Q: The target is a HEPN domain-containing protein from Chloroflexota, with this sequence: MNSRHTWQQEYQSEIEHAELARLNGNAGMARVCARRAAGIVIGEYLARHGYSKLTHSAYDRIALFNRLPEVDQGLKIIAQHFLLKVNKNHEFAQDLDLIKDAQILKKTLLTNEN

The starting design is a 79-residue minibinder: SLENPQLIFKYAVDALGGDPDQGIIDAELIVEQGMKQIAKDPSLTEADRAVLQEKKKEFEKLLKERKEERAREKAAEAQ

Predicted starting complex, target first:
Amino acid sequence: MNSRHTWQQEYQSEIEHAELARLNGNAGMARVCARRAAGIVIGEYLARHGYSKLTHSAYDRIALFNRLPEVDQGLKIIAQHFLLKVNKNHEFAQDLDLIKDAQILKKTLLTNEN
Amino acid sequence: SLENPQLIFKYAVDALGGDPDQGIIDAELIVEQGMKQIAKDPSLTEADRAVLQEKKKEFEKLLKERKEERAREKAAEAQ
Repeated sequence: MNSRHTWQQEYQSEIEHAELARLNGNAGMARVCARRAAGIVIGEYLARHGYSKLTHSAYDRIALFNRLPEVDQGLKIIAQHFLLKVNKNHEFAQDLDLIKDAQILKKTLLTNEN
Repeated sequence: SLENPQLIFKYAVDALGGDPDQGIIDAELIVEQGMKQIAKDPSLTEADRAVLQEKKKEFEKLLKERKEERAREKAAEAQ
């Protein structure tokens, strides 16, 4: 019944919030927004592929995705970036662009929706 | 814009529901960095700042409850 909140609209909102948080120096918020965007994409993918009773947790959705044997290893590597832990200084061990990662997942997994 | 101060608390509360330990770290960072932005924002009135301080107090209560819940979960996992 929620026709006013499509996954595309929710995804775009999270990407925009992530970009603005990054611009304003709120790295924690940018990371959370990008992970939520990835969770929206992966959640839609899983629903299309017959998975039911998905939690709202982006973390749980991404973890499930990464356990699926049919998913391309390159996509699992990208999805894993959202699960990497940060230290108390909120730094990654790698130079990662999570916003770009979420966009790659959307383009690759849901290409026929735009 | 993401400079809407109320979004700071929306995302911080959401982060508390994420990874059990990392979520607490994420939520604390979001509010810490967000309050620095709020402190520097000349467009916010004293009334606006009072509302945001109440949001911060509400968040701090949720954070404390989550930390206590997490401590109980870890104790149960260790037995």

Where do they meet?

A: Binder helix 1 lies against target E14, H17, M29, C33 and R36. Helix 2 runs along target N24 to V32, where a loop enters a helix, and also reaches target R35, K85 and V86. The loop between the binder helices meets target Y59. Every structure and every verdict on binding here is computed, not measured.

Q: The first variant combines K10H, L29F and Q33F. Binder K10 sits near the like charge of target R36, while in helix 2, L29 rests on target G28 and Q33 touches target N26 and hydrogen-bonds to the backbone of A27 and G28. How does it fare?

A: It ranks worse, so the start remains the running best. H10 has no steady partner, F29 lies against target N26, A27, G28 and H90, and F33 meets target G25 and N26. The added packing may not repay the lost hydrogen bonds, though no mutation is isolated.

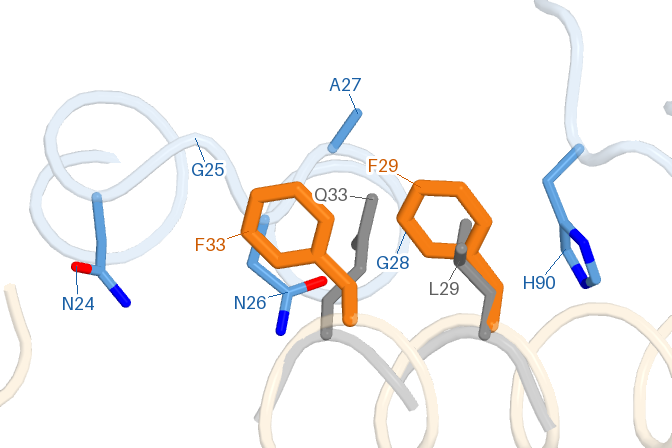
L29F and Q33F near target N26, A27, G28 and H90, with old side chains gray, new ones orange and target residues blue. Only one of the repeated predictions is pictured each time, with dashes for its possible hydrogen bonds; the text counts only contacts that most of the models share.

Q: What about I25M, D26N and L29I in helix 2? I25 grazes target N87, D26 forms salt bridges with target R31 and R35 and touches V32, and L29 meets target G28.

A: This is expected to be a much weaker binder, and no reliable placement emerges. Removing the charge that pairs with both arginines is a plausible cause, but the other mutations may contribute.

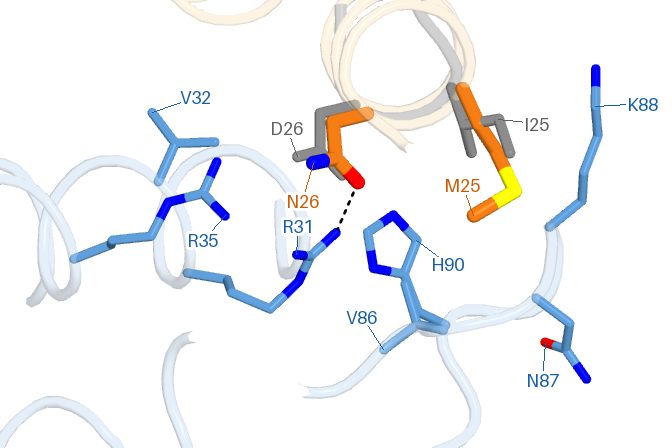
D26N and I25M with target R31, V32, R35 and N87.

Q: Y11 in helix 1 hydrogen-bonds to target E14 and H17 and packs against E14, M29, C33 and R36. What does Y11I do?

A: It ranks about the same and is not kept. Isoleucine loses the hydrogen bonds but contacts target M29, V32, C33 and R36, while binder L7 picks up target M29. Nonpolar packing apparently makes up the difference.

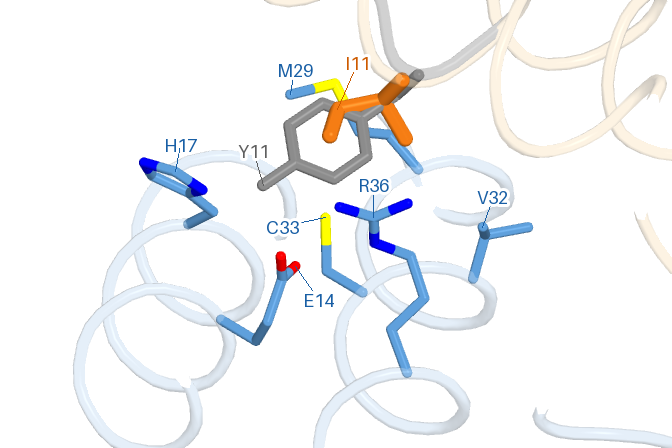
Y11I among target E14, H17, M29, V32, C33 and R36.

Q: And L2A? That leucine, in the binder's opening loop, has no consistent contact with the target.

A: The mutation is predicted to diminish binding and is dropped. Alanine has no consistent contact either, so the contacts leave this unexplained.

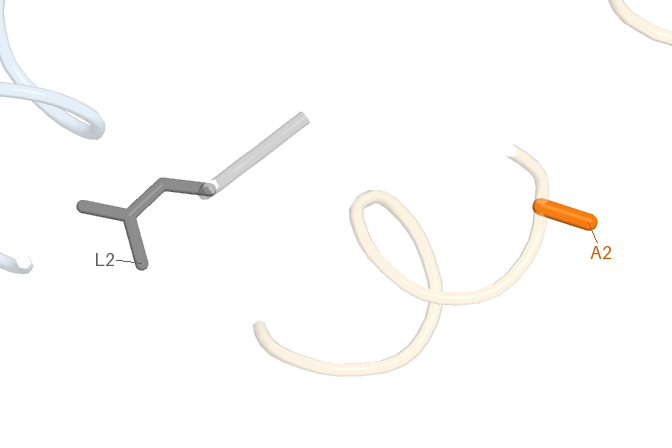
L2A, with the old binder laid onto the new pose and no target residue near enough to draw.

Q: Next come L7Q, Y11E and Q33S. L7 in helix 1 leans on target H17, Y11 covers the patch around target M29, and Q33 bonds to the backbone of target A27 and G28. What happens?

A: The variant ranks far worse, with no dependable pose. Glutamate would bring a negative charge near target E14 and a partly nonpolar surface, and serine may be too short to reach the backbone. The blame cannot be divided.

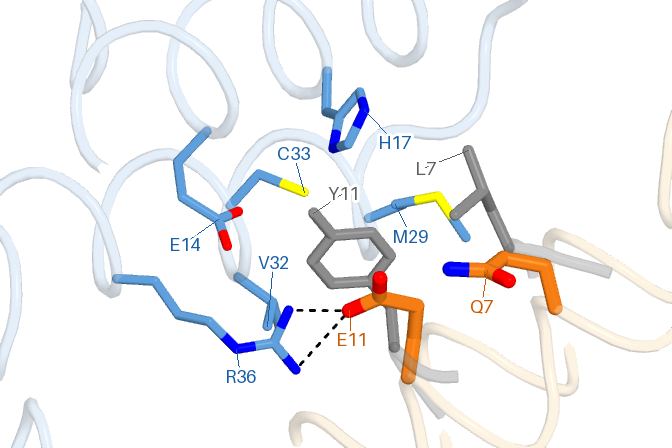
Y11E and L7Q with target E14, H17, M29 and R36.

Q: Q37 in helix 2 rests against target N24. How does Q37F compare?

A: Predicted binding is essentially unchanged, and glutamine stays. The ring rests on the same target residue, which suggests that this contact tolerates quite different chemistry.

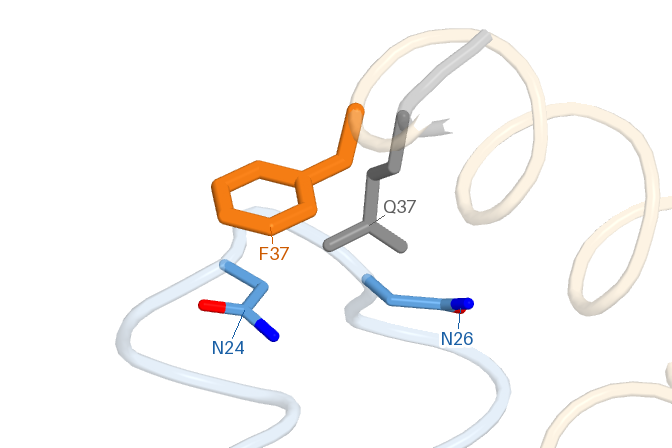
Q37F beside target N24 and N26.

Q: I30, also in helix 2, contacts target G28, M29 and V32, and its backbone hydrogen-bonds to target N26. What about I30T?

A: It ranks better and becomes the running best. Threonine keeps the bond to target N26 and the contact with M29, and adds a hydrogen bond to the M29 backbone. Its hydroxyl probably suits the start of this target helix, where backbone groups lack their usual partners. Binder Y11 and A15 also gain contact with target V32, and binder Q33 with target A27.

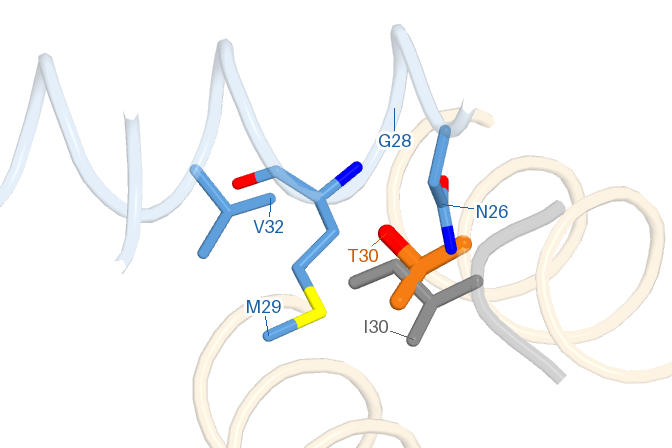
I30T with target N26, G28, M29 and V32.

Q: Suppose T30K replaces that threonine, with its bonds to target N26 and M29?

A: A much weaker binder is expected, and its position on the target is uncertain. Lysine is probably too long for a spot so close to the target backbone. T30 stays.

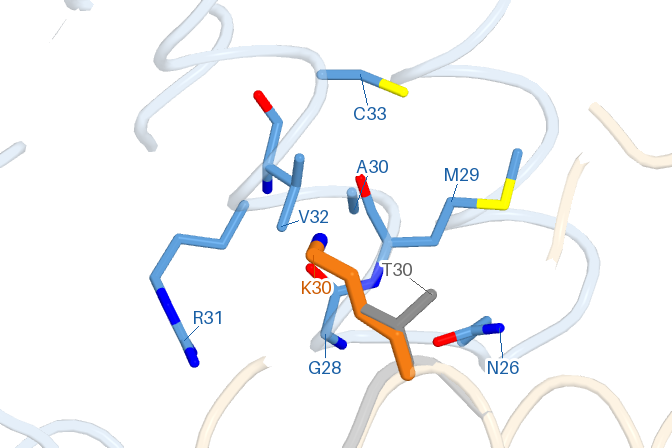
T30K, laid onto the earlier design's pose, near target N26, G28, M29 and V32.

Q: Binder Q33 now touches target N26 and A27 and bonds to the backbone of A27 and G28. What does Q33T give?

A: It ranks far below the running best, without a convincing pose. Threonine can form hydrogen bonds, but likely lacks the reach of glutamine.

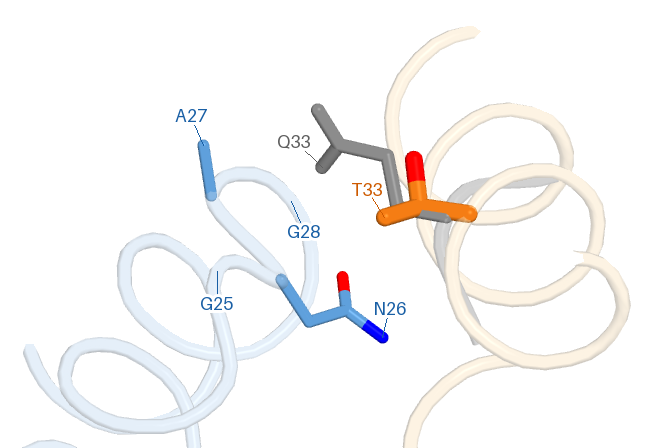
Q33T beside target G25, N26, A27 and G28.

Q: Consider D14W, G18I and T30L. In helix 1, D14 forms a salt bridge with target R36 and G18 just brushes target Y59, while T30 in helix 2 bonds to target N26 and M29. What is the result?

A: Together they are predicted to diminish binding sharply, and no trustworthy pose remains. All three add bulk, and both the aspartate's charge and the threonine's hydroxyl disappear. Any of these changes could be responsible.

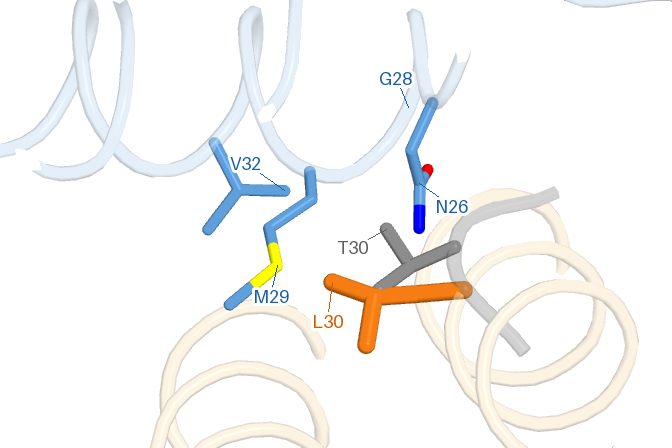
T30L with target N26, G28, M29 and V32.

Q: What if Q33E replaces the glutamine that bonds to the backbone of target A27 and G28?

A: That ranks far worse. E33 still touches target N26, but both backbone bonds vanish, although binder D19 gains a hydrogen bond to target Y59. Glutamate has glutamine's length but is charged and cannot donate a hydrogen bond, so the neutral amide seems to matter.

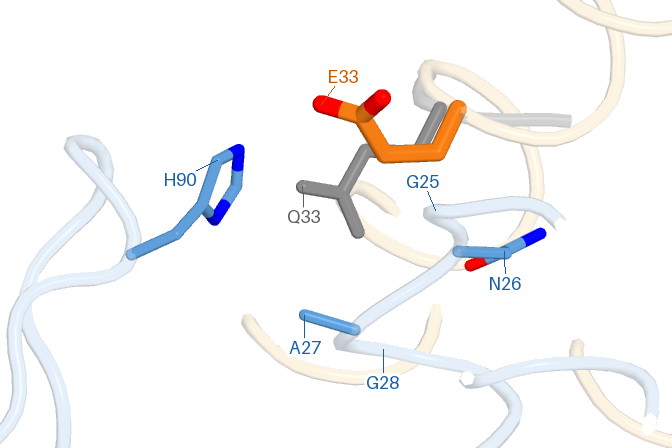
Q33E near target N26, A27, G28 and H90.

Q: Q22 in helix 2 lies against target Y59 and K85 and hydrogen-bonds to the backbone of V86. How does Q22Y do?

A: It is expected to be a far weaker binder. Tyrosine contacts target Y59, L83, L84 and K85, and bonds to the backbone of L83 instead. The broader contact may be a poor exchange for the bond to target V86.

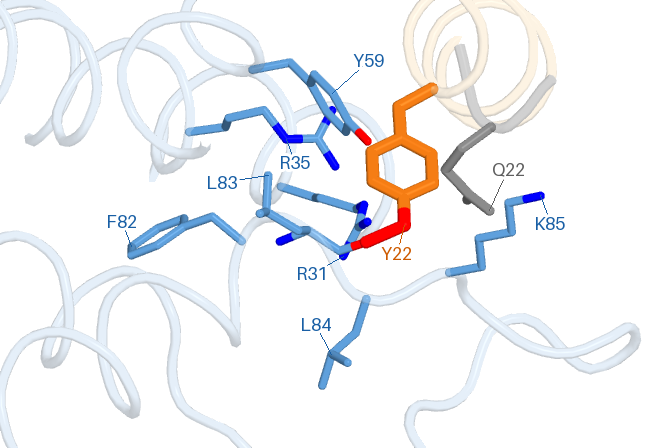
Q22Y with target Y59, L83, L84 and K85.

Q: In the running best, binder loop residue D19 rests on target Y59. What about D19E?

A: This mutation is predicted to boost binding, and it joins T30 in the running best. Glutamate rests on the same tyrosine. Its extra length may place the charge more comfortably, but the contacts show no clear cause.

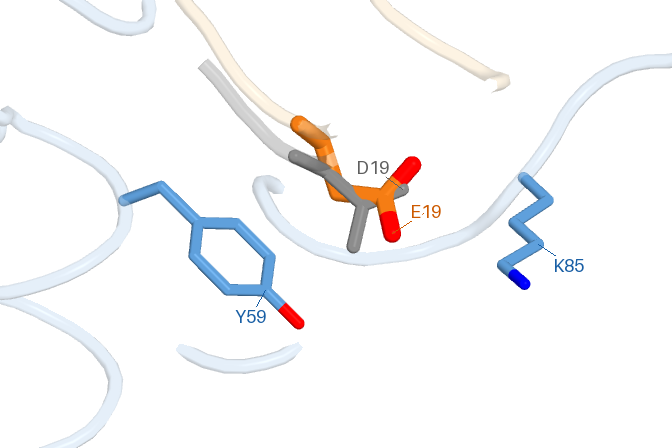
D19E near target Y59 and K85.

Q: I8 in helix 1 only skims target N26 and M29. What follows from I8L?

A: The variant ranks far worse. Leucine skims the same residues, so the contacts do not account for it. The different branching might disturb packing within the binder.

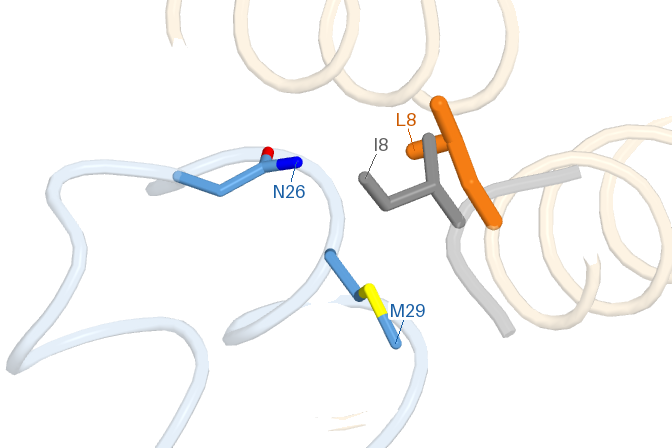
I8L beside target N26 and M29.

Q: And L7A, at the leucine that leans on target H17?

A: It is predicted to diminish binding greatly. Alanine makes no lasting contact, and binder D26 loses its packing against target V32. Position 7 seems to need enough bulk to reach the histidine.

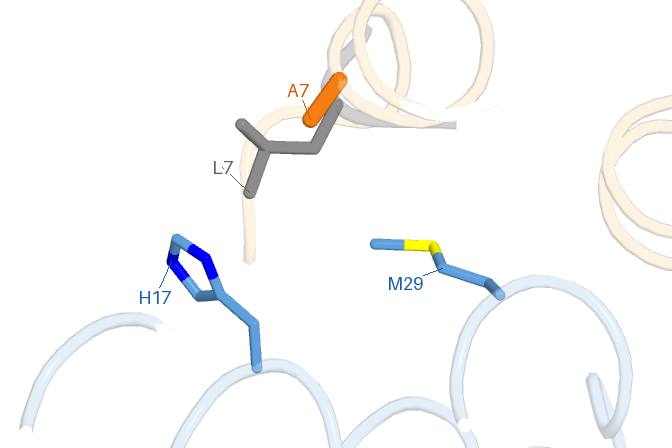
L7A with target H17 and M29.

Q: Take A15S, L29K and T30A. A15 in helix 1 touches target V32, L29 lies on target G28 and H90, and T30 bonds to target N26 and M29. How does that combination rank?

A: Far worse, and the binder adopts a different pose. S15 only grazes target V86, while K29 and A30 have no steady partners. Losing nonpolar packing along with the threonine's hydroxyl may unseat the binder, but the effects cannot be separated.

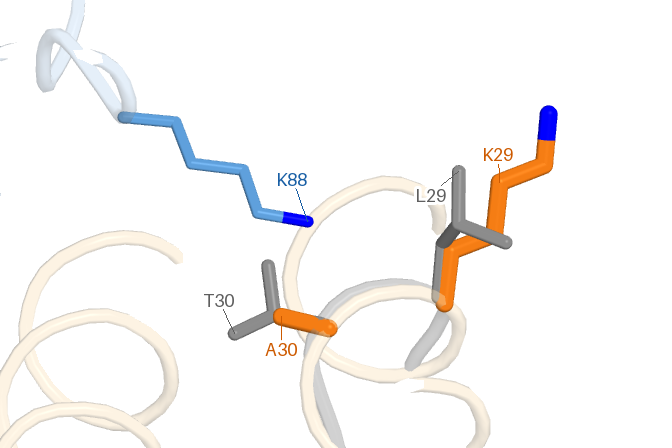
L29K and T30A with target K88, the old binder laid onto the new pose.

Q: What about Y11A, E19N and Q37I? Y11 bonds to target E14 and H17 and covers M29, V32, C33 and R36. E19 meets target Y59, and Q37 meets target N24.

A: This variant is expected to be a much weaker binder. A11 hardly reaches target M29, V32 and R36. N19 adds a hydrogen bond to target Y59, I37 still meets target N24, and binder T30 gains a bond to the backbone of target G28. Losing the large side chain at position 11 is the likeliest cause, though it is not isolated.

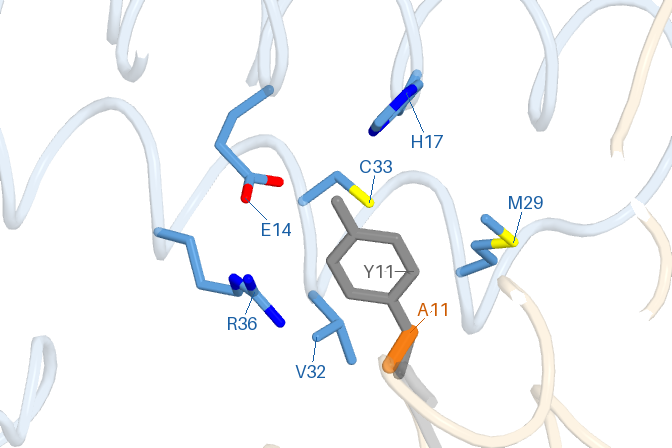
Y11A among target E14, H17, M29, V32, C33 and R36.

Q: Consider L7I, D14Y and G18E, all in helix 1. L7 leans on target H17, D14 pairs with target R36, and G18 has no steady contact. What happens?

A: The variant ranks better and becomes the running best. I7 keeps the contact with target H17. Y14 gives up the salt bridge, lies against target V32 and R36, and hydrogen-bonds to the backbone of A58. E18 packs against target R35 and Y59, forms a salt bridge with R35, and bonds to the backbone of A58 and Y59. Binder L2 also settles on target L20 and M29. The new contacts at 14 and 18 plausibly drive the gain, but the credit belongs to the set.

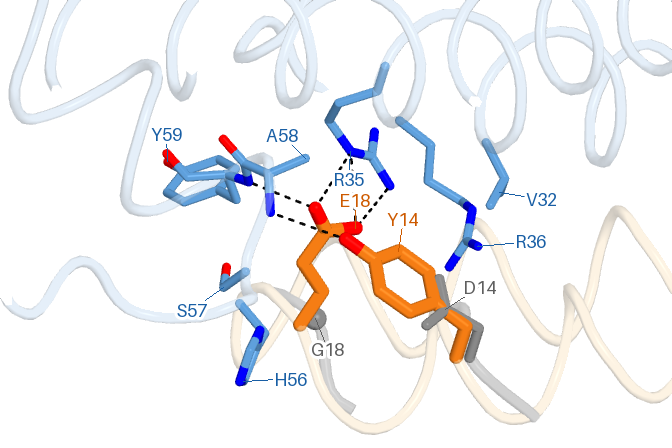
D14Y and G18E with target V32, R35, R36, A58 and Y59.

Q: Which design is best overall?

A: The one carrying L7I, D14Y, G18E, D19E and I30T. It ranks far better than the start, and its interface is predicted with confidence. Its sequence is: SLENPQIIFKYAVYALGEEPDQGIIDAELTVEQGMKQIAKDPSLTEADRAVLQEKKKEFEKLLKERKEERAREKAAEAQ

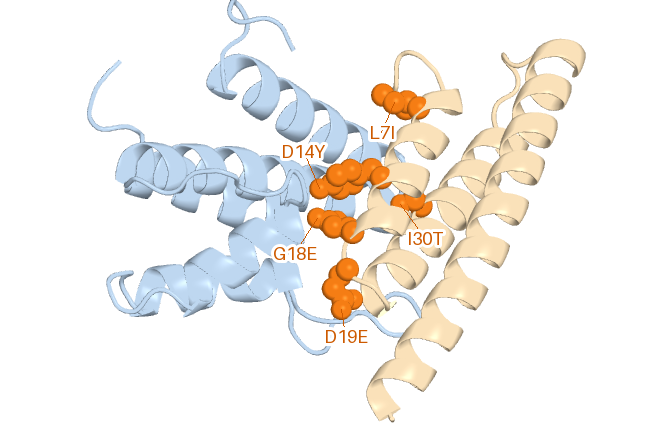
The whole final complex, with the target pale blue, the binder pale orange and side chains that differ from the start as orange spheres.

Q: So what does this target want from a binder?

A: The predictions favor hydrogen bonds to the target's backbone from side chains of suitable length. On binder helix 2, that means threonine at 30 for target G28 and M29, glutamine at 33 for target A27 and G28, and glutamine at 22 for target V86. Acidic residues at binder 26 and 18 complement the patch formed by target R31 and R35, although neither position is varied alone, and glutamate is preferred to aspartate at binder 19.

On helix 1, they favor leucine or isoleucine at 7 against target H17, and tyrosine or isoleucine at 11 over target M29, V32 and C33. Tyrosine at 14 fits in the company of I7 and E18. Binder position 37 looks permissive.

They disfavor alanine at binder 7, lysine at 30, tyrosine at 22, a shorter or acidic residue at 33, and probably a small or acidic one at 11. They also favor keeping binder L2 and I8, since a residue with little visible contact is not necessarily free to change.